The surface we are looking at belongs to a MORN repeat protein from Chitinophagaceae. It is a stretch of beta strands and neighbouring loops that mixes aromatic, small polar and charged residues, and the binder covering it is a nanobody.

Here is the target, which may be one domain of the protein: MKIKHAYAKLLFRLFIILAIPFAGHAQKTKTANQPVYGKYGCTASRFSGGQIEYTPKGSFVIKANGTYTYYGFKEPSNGKFTVDKDGNLLFTGGYFNGGKAEKIDRPNKFFLTAPGISEHRWTCGLVN

And here is the starting nanobody: QVQLVESGGGLVQPGGSLRLSCAASGSISDFLAVGWYRQAPGEQRESVASMTYNGSTYYADSVKGRFTISRDNAKNTVALQMNSLKPEDTAVYYCHALEDLGFDKTHYWGQGTQVTVSS

Co-folded model of the target and the binder:
């Protein structure tokens, strides 16, 4: 009985030690898919009958500290984001709450969807 | 940059069928739209059929029920099945793709393939 508790504590410590070095160093993973932080301009587009309609949808700014601000209304809308392993932005708070900016096969461009966005998607790209 | 190359045009009798194919040199799966335009001599180029990235289709009234657009995103191809062809369908057919980059849209055009419907 007491021997089993001693082995359990030893195994627990060894498991923690093995997990901690691997998990700790892995948490500093090279996030090669980090975005270029800055201002992104957005549009909504419709294609019907051989014609395209563009509607400007304002801009958002992302910062390395994980915050964003959307400038599509009279008042700015603030929130946070995280970057997943594929380089997509996952938004919390603000206008894009629960939304996602999916990286597309072009540098510094995203397809943006969010519950508050009525269009199927917005196309957003880095602006100077 | 994407290049588009059409194939499958030719001479066919009225009531016949042709299948046009368009090969893209790179991925067009996320493009806003892909489709087919045509131009007869002395006419302006007109939209024949299109498909959006989410699968919605559009057909000109003159071809509805006779033409079917399809695409294969894995092969980067767009096809136009043309059935019950009429002399009025005689034209150069162009593959078209529209890349929507926000404020920076890009139209891509193929060189065209001739379709001639004649007895």
């Amino acid at each position: 009985m007491k021997i089993k508790h001693a082995y359990a504590k030893l195994l627990f410590r060894l498991f923690i030690i093995l997990a901690i070095p691997f998990a700790g160093h892995a948490q500093k993973t090279k996030t090669a898919n980090q975005p270029v932080y800055g201002k992104y301009g957005c549009t909504a587009s419709r294609f019907s009958g051989g014609q395209i309609e563009y509607t400007p949808k304002g801009s958002f700014v992302i910062k390395a500290n994980g915050t964003y601000t959307y400038y599509g209304f009279k008042e700015p809308s603030n929130g946070k984001f995280t970057v997943d392993k594929d380089g997509n932005l996952l938004f919390t708070g603000g206008y894009f709450n629960g939304g996602k900016a999916e990286k597309i096969d072009r540098p510094n461009k995203f397809f943006l969807t969010a519950p508050g966005i009525s269009e199927h998607r917005w196309t957003c790209g880095l602006v100077n | 940059q994407v290049q588009l190359v059409e194939s499958g045009g030719g001479l066919v009798q009225p009531g016949g069928s042709l299948r046009l194919s368009c090969a893209a040199s790179g991925s067009i799966s996320d493009f806003l739209a892909v489709g087919w335009y045509r131009q007869a001599p002395g006419e302006q180029r007109e939209s024949v059929a299109s498909m959006t990235y989410n699968g919605s289709t559009y057909y000109a009234d003159s071809v509805k029920g006779r033409f079917t657009i399809s695409r294969d995103n894995a092969k980067n191809t767009v096809a136009l099945q043309m059935n019950s062809l009429k002399p009025e369908d005689t034209a150069v057919y162009y593959c078209h793709a529209l890349e929507d980059l926000g404020f920076d849209k890009t139209h891509y055009w193929g060189q065209g393939t001739q379709v001639t419907v004649s007895s």

Numbering runs sequentially along each chain, with no antibody scheme. Every structure and every effect on binding comes from computation, and none has been measured. Each candidate adds a few changes to the working design, our best so far, and is compared with it.

We begin with T52R+L98V. The binder's T52, in CDR2, rests on target F47, and its L98, in CDR3, rests on target I52. The pair is predicted to be damaging. No reliable pose emerges, so we have no new contacts to inspect. Arginine may be too long beside the ring, or valine too short to reach its partner.

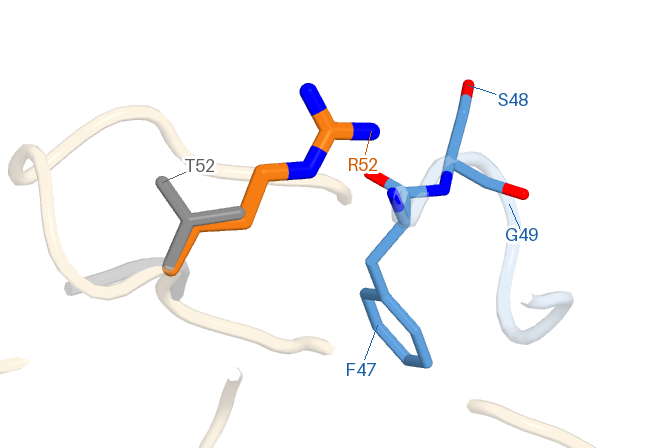
T52R overlaid on the earlier pose near target F47, S48 and G49, with the old side chain gray, the new one orange and target residues blue. Dashes in these pictures mark polar contacts in a single prediction; a bond that most other predictions lack is treated as absent in the text.

Next comes Y58F+F103Y, which removes one hydroxyl and adds another. Binder Y58 lies against target G49, and binder F103 against target G41 and T43. The prediction is that this is damaging. The model cannot place the nanobody with confidence, and the contacts do not explain why such modest changes matter.

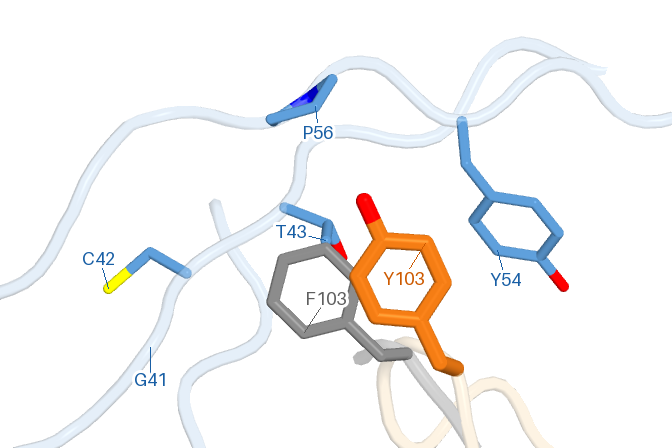
F103Y with target G41, C42, T43, Y54 and P56.

Y58G+E99D removes that same ring from target G49 and shortens binder E99, which forms a salt bridge with target R106. This candidate is predicted to be damaging, and its pose is uncertain. Aspartate keeps the charge with less reach, while glycine offers no side chain to pack, so either could be responsible.

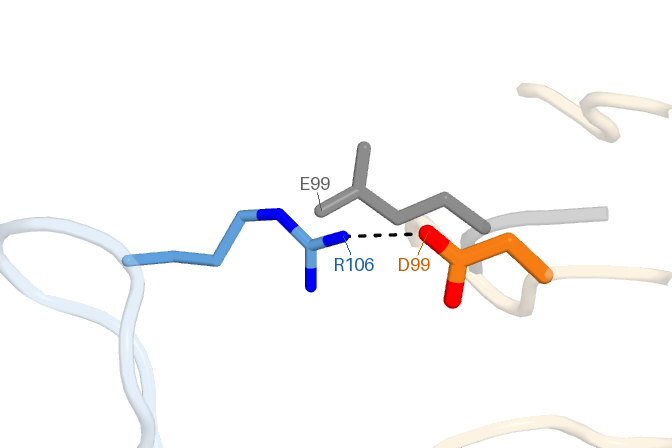
E99D beside target R106.

Now consider S50Y+L101V. Binder S50 touches target F47, while binder L101 leans on target R106 and makes a backbone hydrogen bond to target K109. Together the changes are predicted to be damaging, with no dependable binding mode. Tyrosine might crowd F47, and valine, branching close to the backbone, might fit poorly where leucine does.

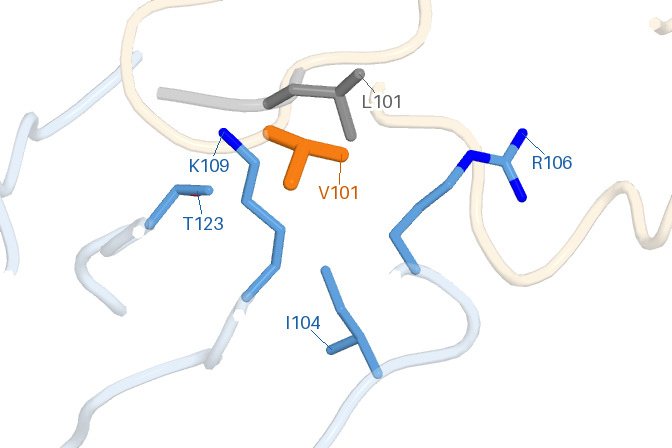
L101V overlaid on the earlier pose among target I104, R106, K109 and T123.

Still on the starting design, we try D30Y+N54R. In CDR1, D30 lies against target F111, with a backbone hydrogen bond to target R121. In CDR2, N54 only grazes target H120. The combination is predicted to be advantageous, and it becomes the working design. Y30 keeps both contacts, and R54 now packs against H120. An aromatic ring plausibly suits F111 better than a carboxylate does, and arginine reaches farther than asparagine, but we cannot divide the credit.

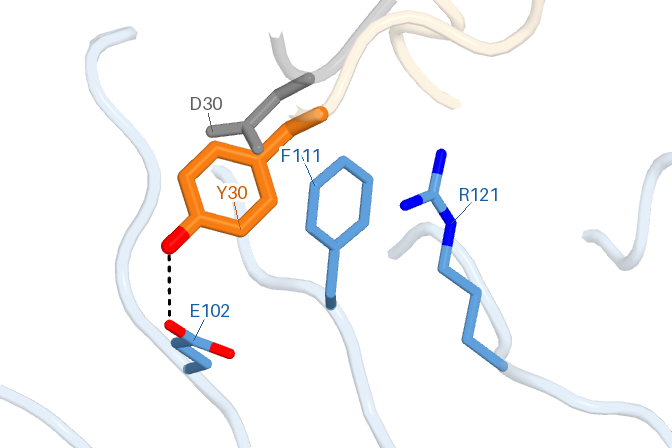
D30Y with target E102, F111 and R121.

On that background comes Y53D+D100N+F103A. Binder Y53 rests on target H120 and R121, D100 hydrogen-bonds to target S45, and F103 covers target G41 and T43. The predicted effect is severely damaging, and the complex has no trustworthy arrangement. Losing two rings at once probably costs a lot of packing, and it hides whatever D100N does.

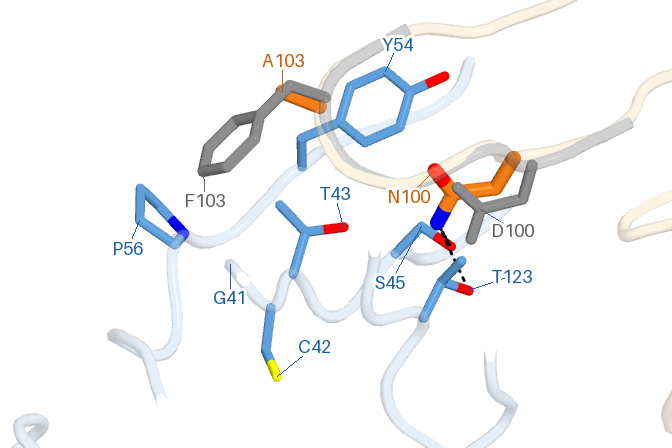
D100N and F103A with target G41, T43, S45, Y54 and T123.

Take T52S+Y58F+K105Q next. By now binder T52 scarcely reaches target F47, Y58 still meets target G49, and K105 lies along target I52 and Y54. These changes are predicted to be tolerated, with no real gain, so the working design stays. S52 packs against F47, F58 spreads over target F47, G49 and G50, and Q105 hydrogen-bonds to target Y54. Meanwhile, binder L32 and L98 lose touch with F47, so the gains and losses may cancel.

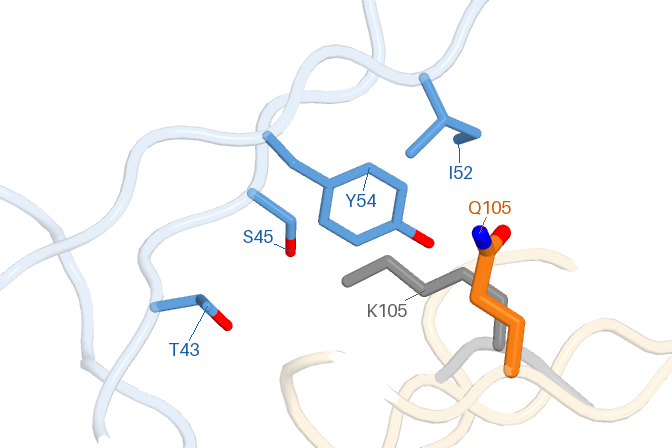
K105Q near target T43, S45, I52 and Y54.

Y53T+E99R replaces the ring on target H120 and R121 and reverses the charge paired with target R106. The candidate is predicted to be damaging. T53 hardly reaches H120. R99 finds a salt bridge with target D105, but it also sits close to the positive R106. That repulsion and the lost packing likely outweigh the new bridge.

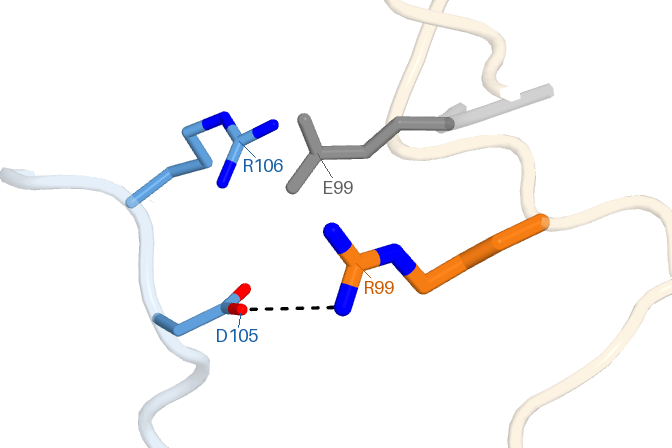
E99R beside target D105 and R106.

We turn to L101V+Y108F. Here binder L101 packs against target R106 and K109, with its backbone bond to K109, while binder Y108 just brushes R106. The prediction is strongly damaging, and the docking is unresolved. Both candidates carrying L101V have now lost ground, which casts suspicion on valine, though it never appears alone.

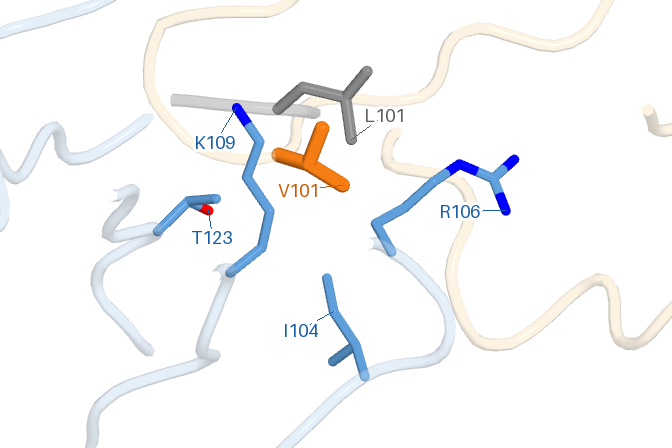
L101V among target I104, R106, K109 and T123.

Y30F+L101S alters the same leucine and takes the hydroxyl off binder Y30, which sits on target F111 and bonds through its backbone to target R121. This pair is predicted to be very damaging, leaving no convincing pose. Like valine, serine would cover less of the hydrocarbon stems of target R106 and K109. The missing hydroxyl may contribute too.

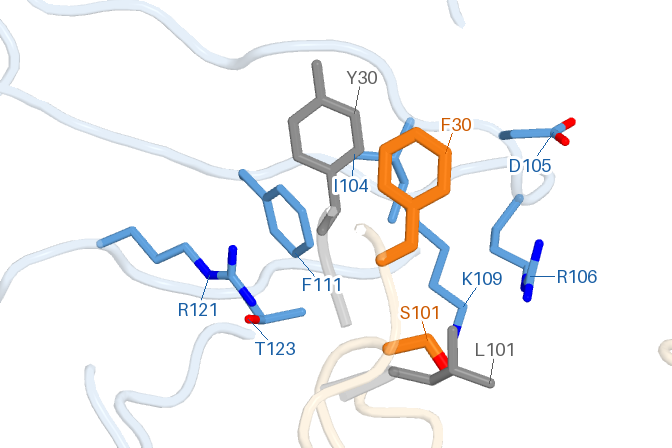
Y30F and L101S with target I104, D105, R106, K109, F111 and R121.

Then we have L32M+A33Q+Y53Q. Binder L32 touches target S45 and F47, A33 also touches F47, and Y53 lies on target H120 and R121. The set is predicted to be heavily damaging, and the model settles on no clear placement. Glutamine may be too large at position 33. This is also the third setback involving the removal of Y53, consistent with a need for its ring.

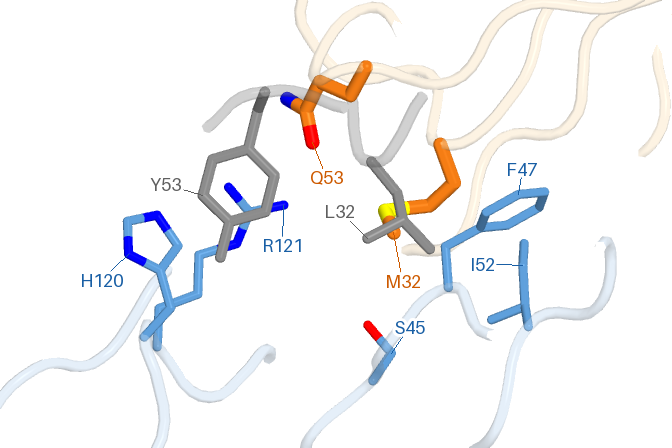
L32M and Y53Q with target S45, F47, I52, H120 and R121.

Our next candidate is A33T+T52S+F103Y. Binder A33 meets target F47, T52 is only just in contact with it, and F103 lies over target G41 and T43. The trio is predicted to be advantageous, and we carry all three forward. T33 reaches both F47 and target I52, S52 packs on F47, and Y103 keeps the old ring's contacts. Binder S56 and Y58 also join F47, while L32 and L98 leave it and Y30 loses its bond to target R121. A better fit around F47 is a plausible reason, though no change is isolated. Notice that F103Y belonged to a losing pair earlier, so its companions or the background seem to matter.

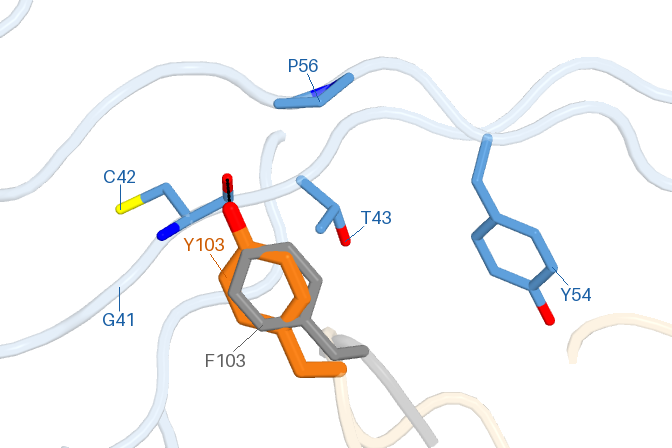
F103Y with target G41, C42, T43, Y54 and P56.

From here, D100G+D104S removes two acids from CDR3. In the current model, binder D100 packs against target F111 and T123, hydrogen-bonds to T123 and forms a salt bridge with target R121. Binder D104 forms another with target K109. The pair is predicted to be highly advantageous, and it becomes the working design.

Both bridges disappear. G100 bonds to T123 through its backbone, and S104 hardly touches K109. Elsewhere, Y30 gains a hydrogen bond to the backbone of target D105 and packs on R106, while L101 gains target I104 but loses its backbone bond to K109. Perhaps glycine lets the loop settle against the strand and avoids the cost of stripping water from a carboxylate.

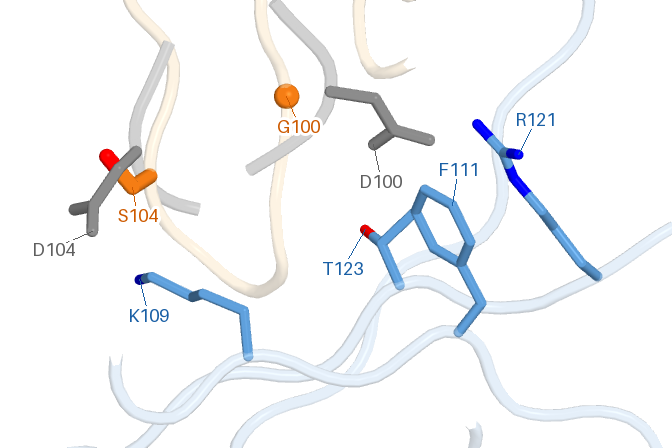
D100G and D104S with target K109, F111, R121 and T123.

Now try L98V+E99W. Binder L98 rests on target I52, and E99 both packs against target R106 and pairs with its charge. These changes are predicted to be severely damaging, and no credible pose is found. Tryptophan cannot make the salt bridge, and valine shortens the reach toward I52. Both positions have figured in earlier setbacks, so either or both may be at fault.

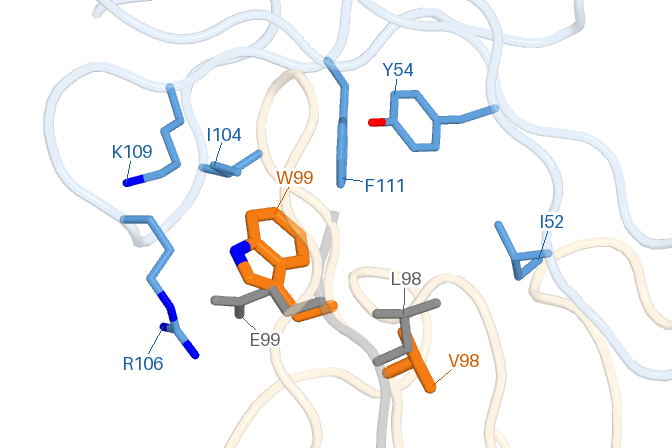
E99W and L98V with target I52, Y54, I104, R106, K109 and F111.

Y58F+K105Q acts on the binder ring covering target F47, G49 and G50, and on the lysine lying against target Y54. The pair is predicted to be tolerated, ranking about level, and we do not adopt it. Both new residues keep the same contacts. In this setting, neither the hydroxyl nor the positive charge appears essential.

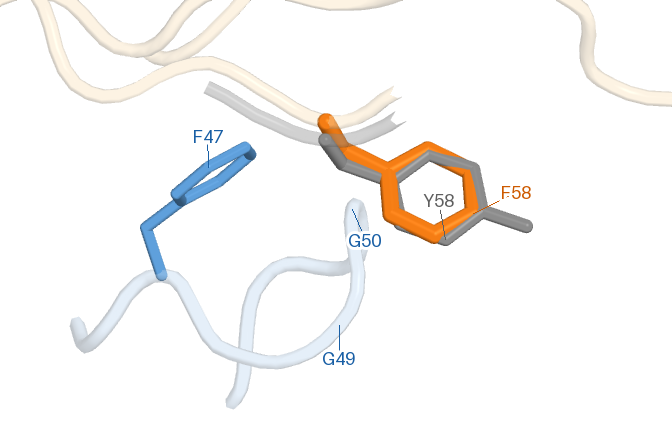
Y58F over target F47, G49 and G50.

With L98I+S104D, we reshape the leucine on target I52 and restore the acid where binder S104 skims target K109. The predicted effect is neutral, so the working design stands. I98 only grazes target I52 and Y54, while D104 regains its salt bridge. Since the acid returns at no evident cost, D100G probably supplied most of the earlier large gain, although L98I clouds the comparison.

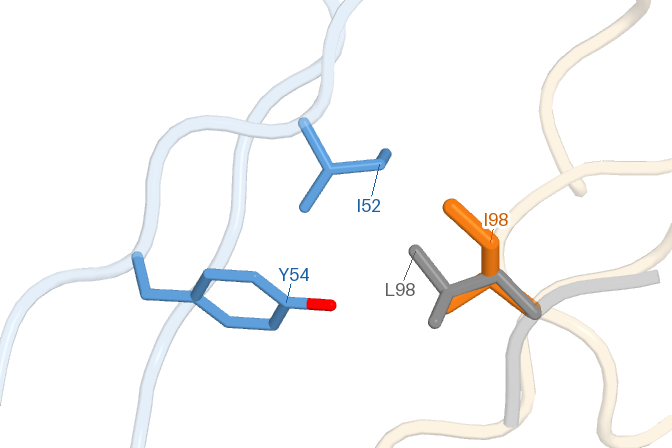
L98I near target I52 and Y54.

The best design overall therefore carries D30Y+A33T+T52S+N54R+D100G+F103Y+D104S. It is predicted to bind far better than the start, with a confidently modelled interface.

Here is its sequence: QVQLVESGGGLVQPGGSLRLSCAASGSISYFLTVGWYRQAPGEQRESVASMSYRGSTYYADSVKGRFTISRDNAKNTVALQMNSLKPEDTAVYYCHALEGLGYSKTHYWGQGTQVTVSS

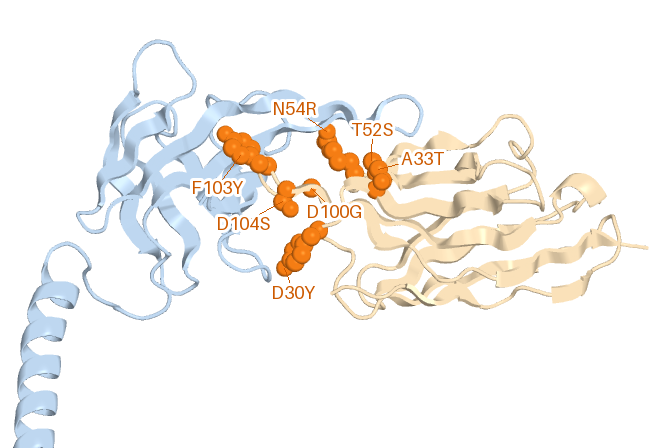
The final complex, with the target pale blue, the binder pale orange and side chains that differ from the start as orange spheres.

So what does this target want? Bearing in mind that the changes came in groups, the predictions favor a CDR3 lying close to the strands, with binder G100 and G102 making backbone hydrogen bonds to target T123. They favor a full-length leucine at binder 101, against target I104, R106, K109 and F111, and a glutamate at 99 to pair with R106.

They also favor aromatic rings on the binder: Y30 on target F111 and the D105 loop, Y53 on target H120 and R121, and Y103 over target G41 and C42, bonding to the backbone of target G58. Binder R54 adds packing on H120. Around target F47 and I52, the preferred arrangement has small side chains at binder 33 and 52, leucines at 32 and 98, and a ring at 58, either tyrosine or phenylalanine. Binder positions 104 and 105 look more forgiving.

The predictions argue against crowding target F47 with large side chains, shrinking binder L98 or L101, stripping the binder's rings, or putting a positive charge beside target R106. And a salt bridge is not always worth keeping here, since the large predicted gain comes with giving up two.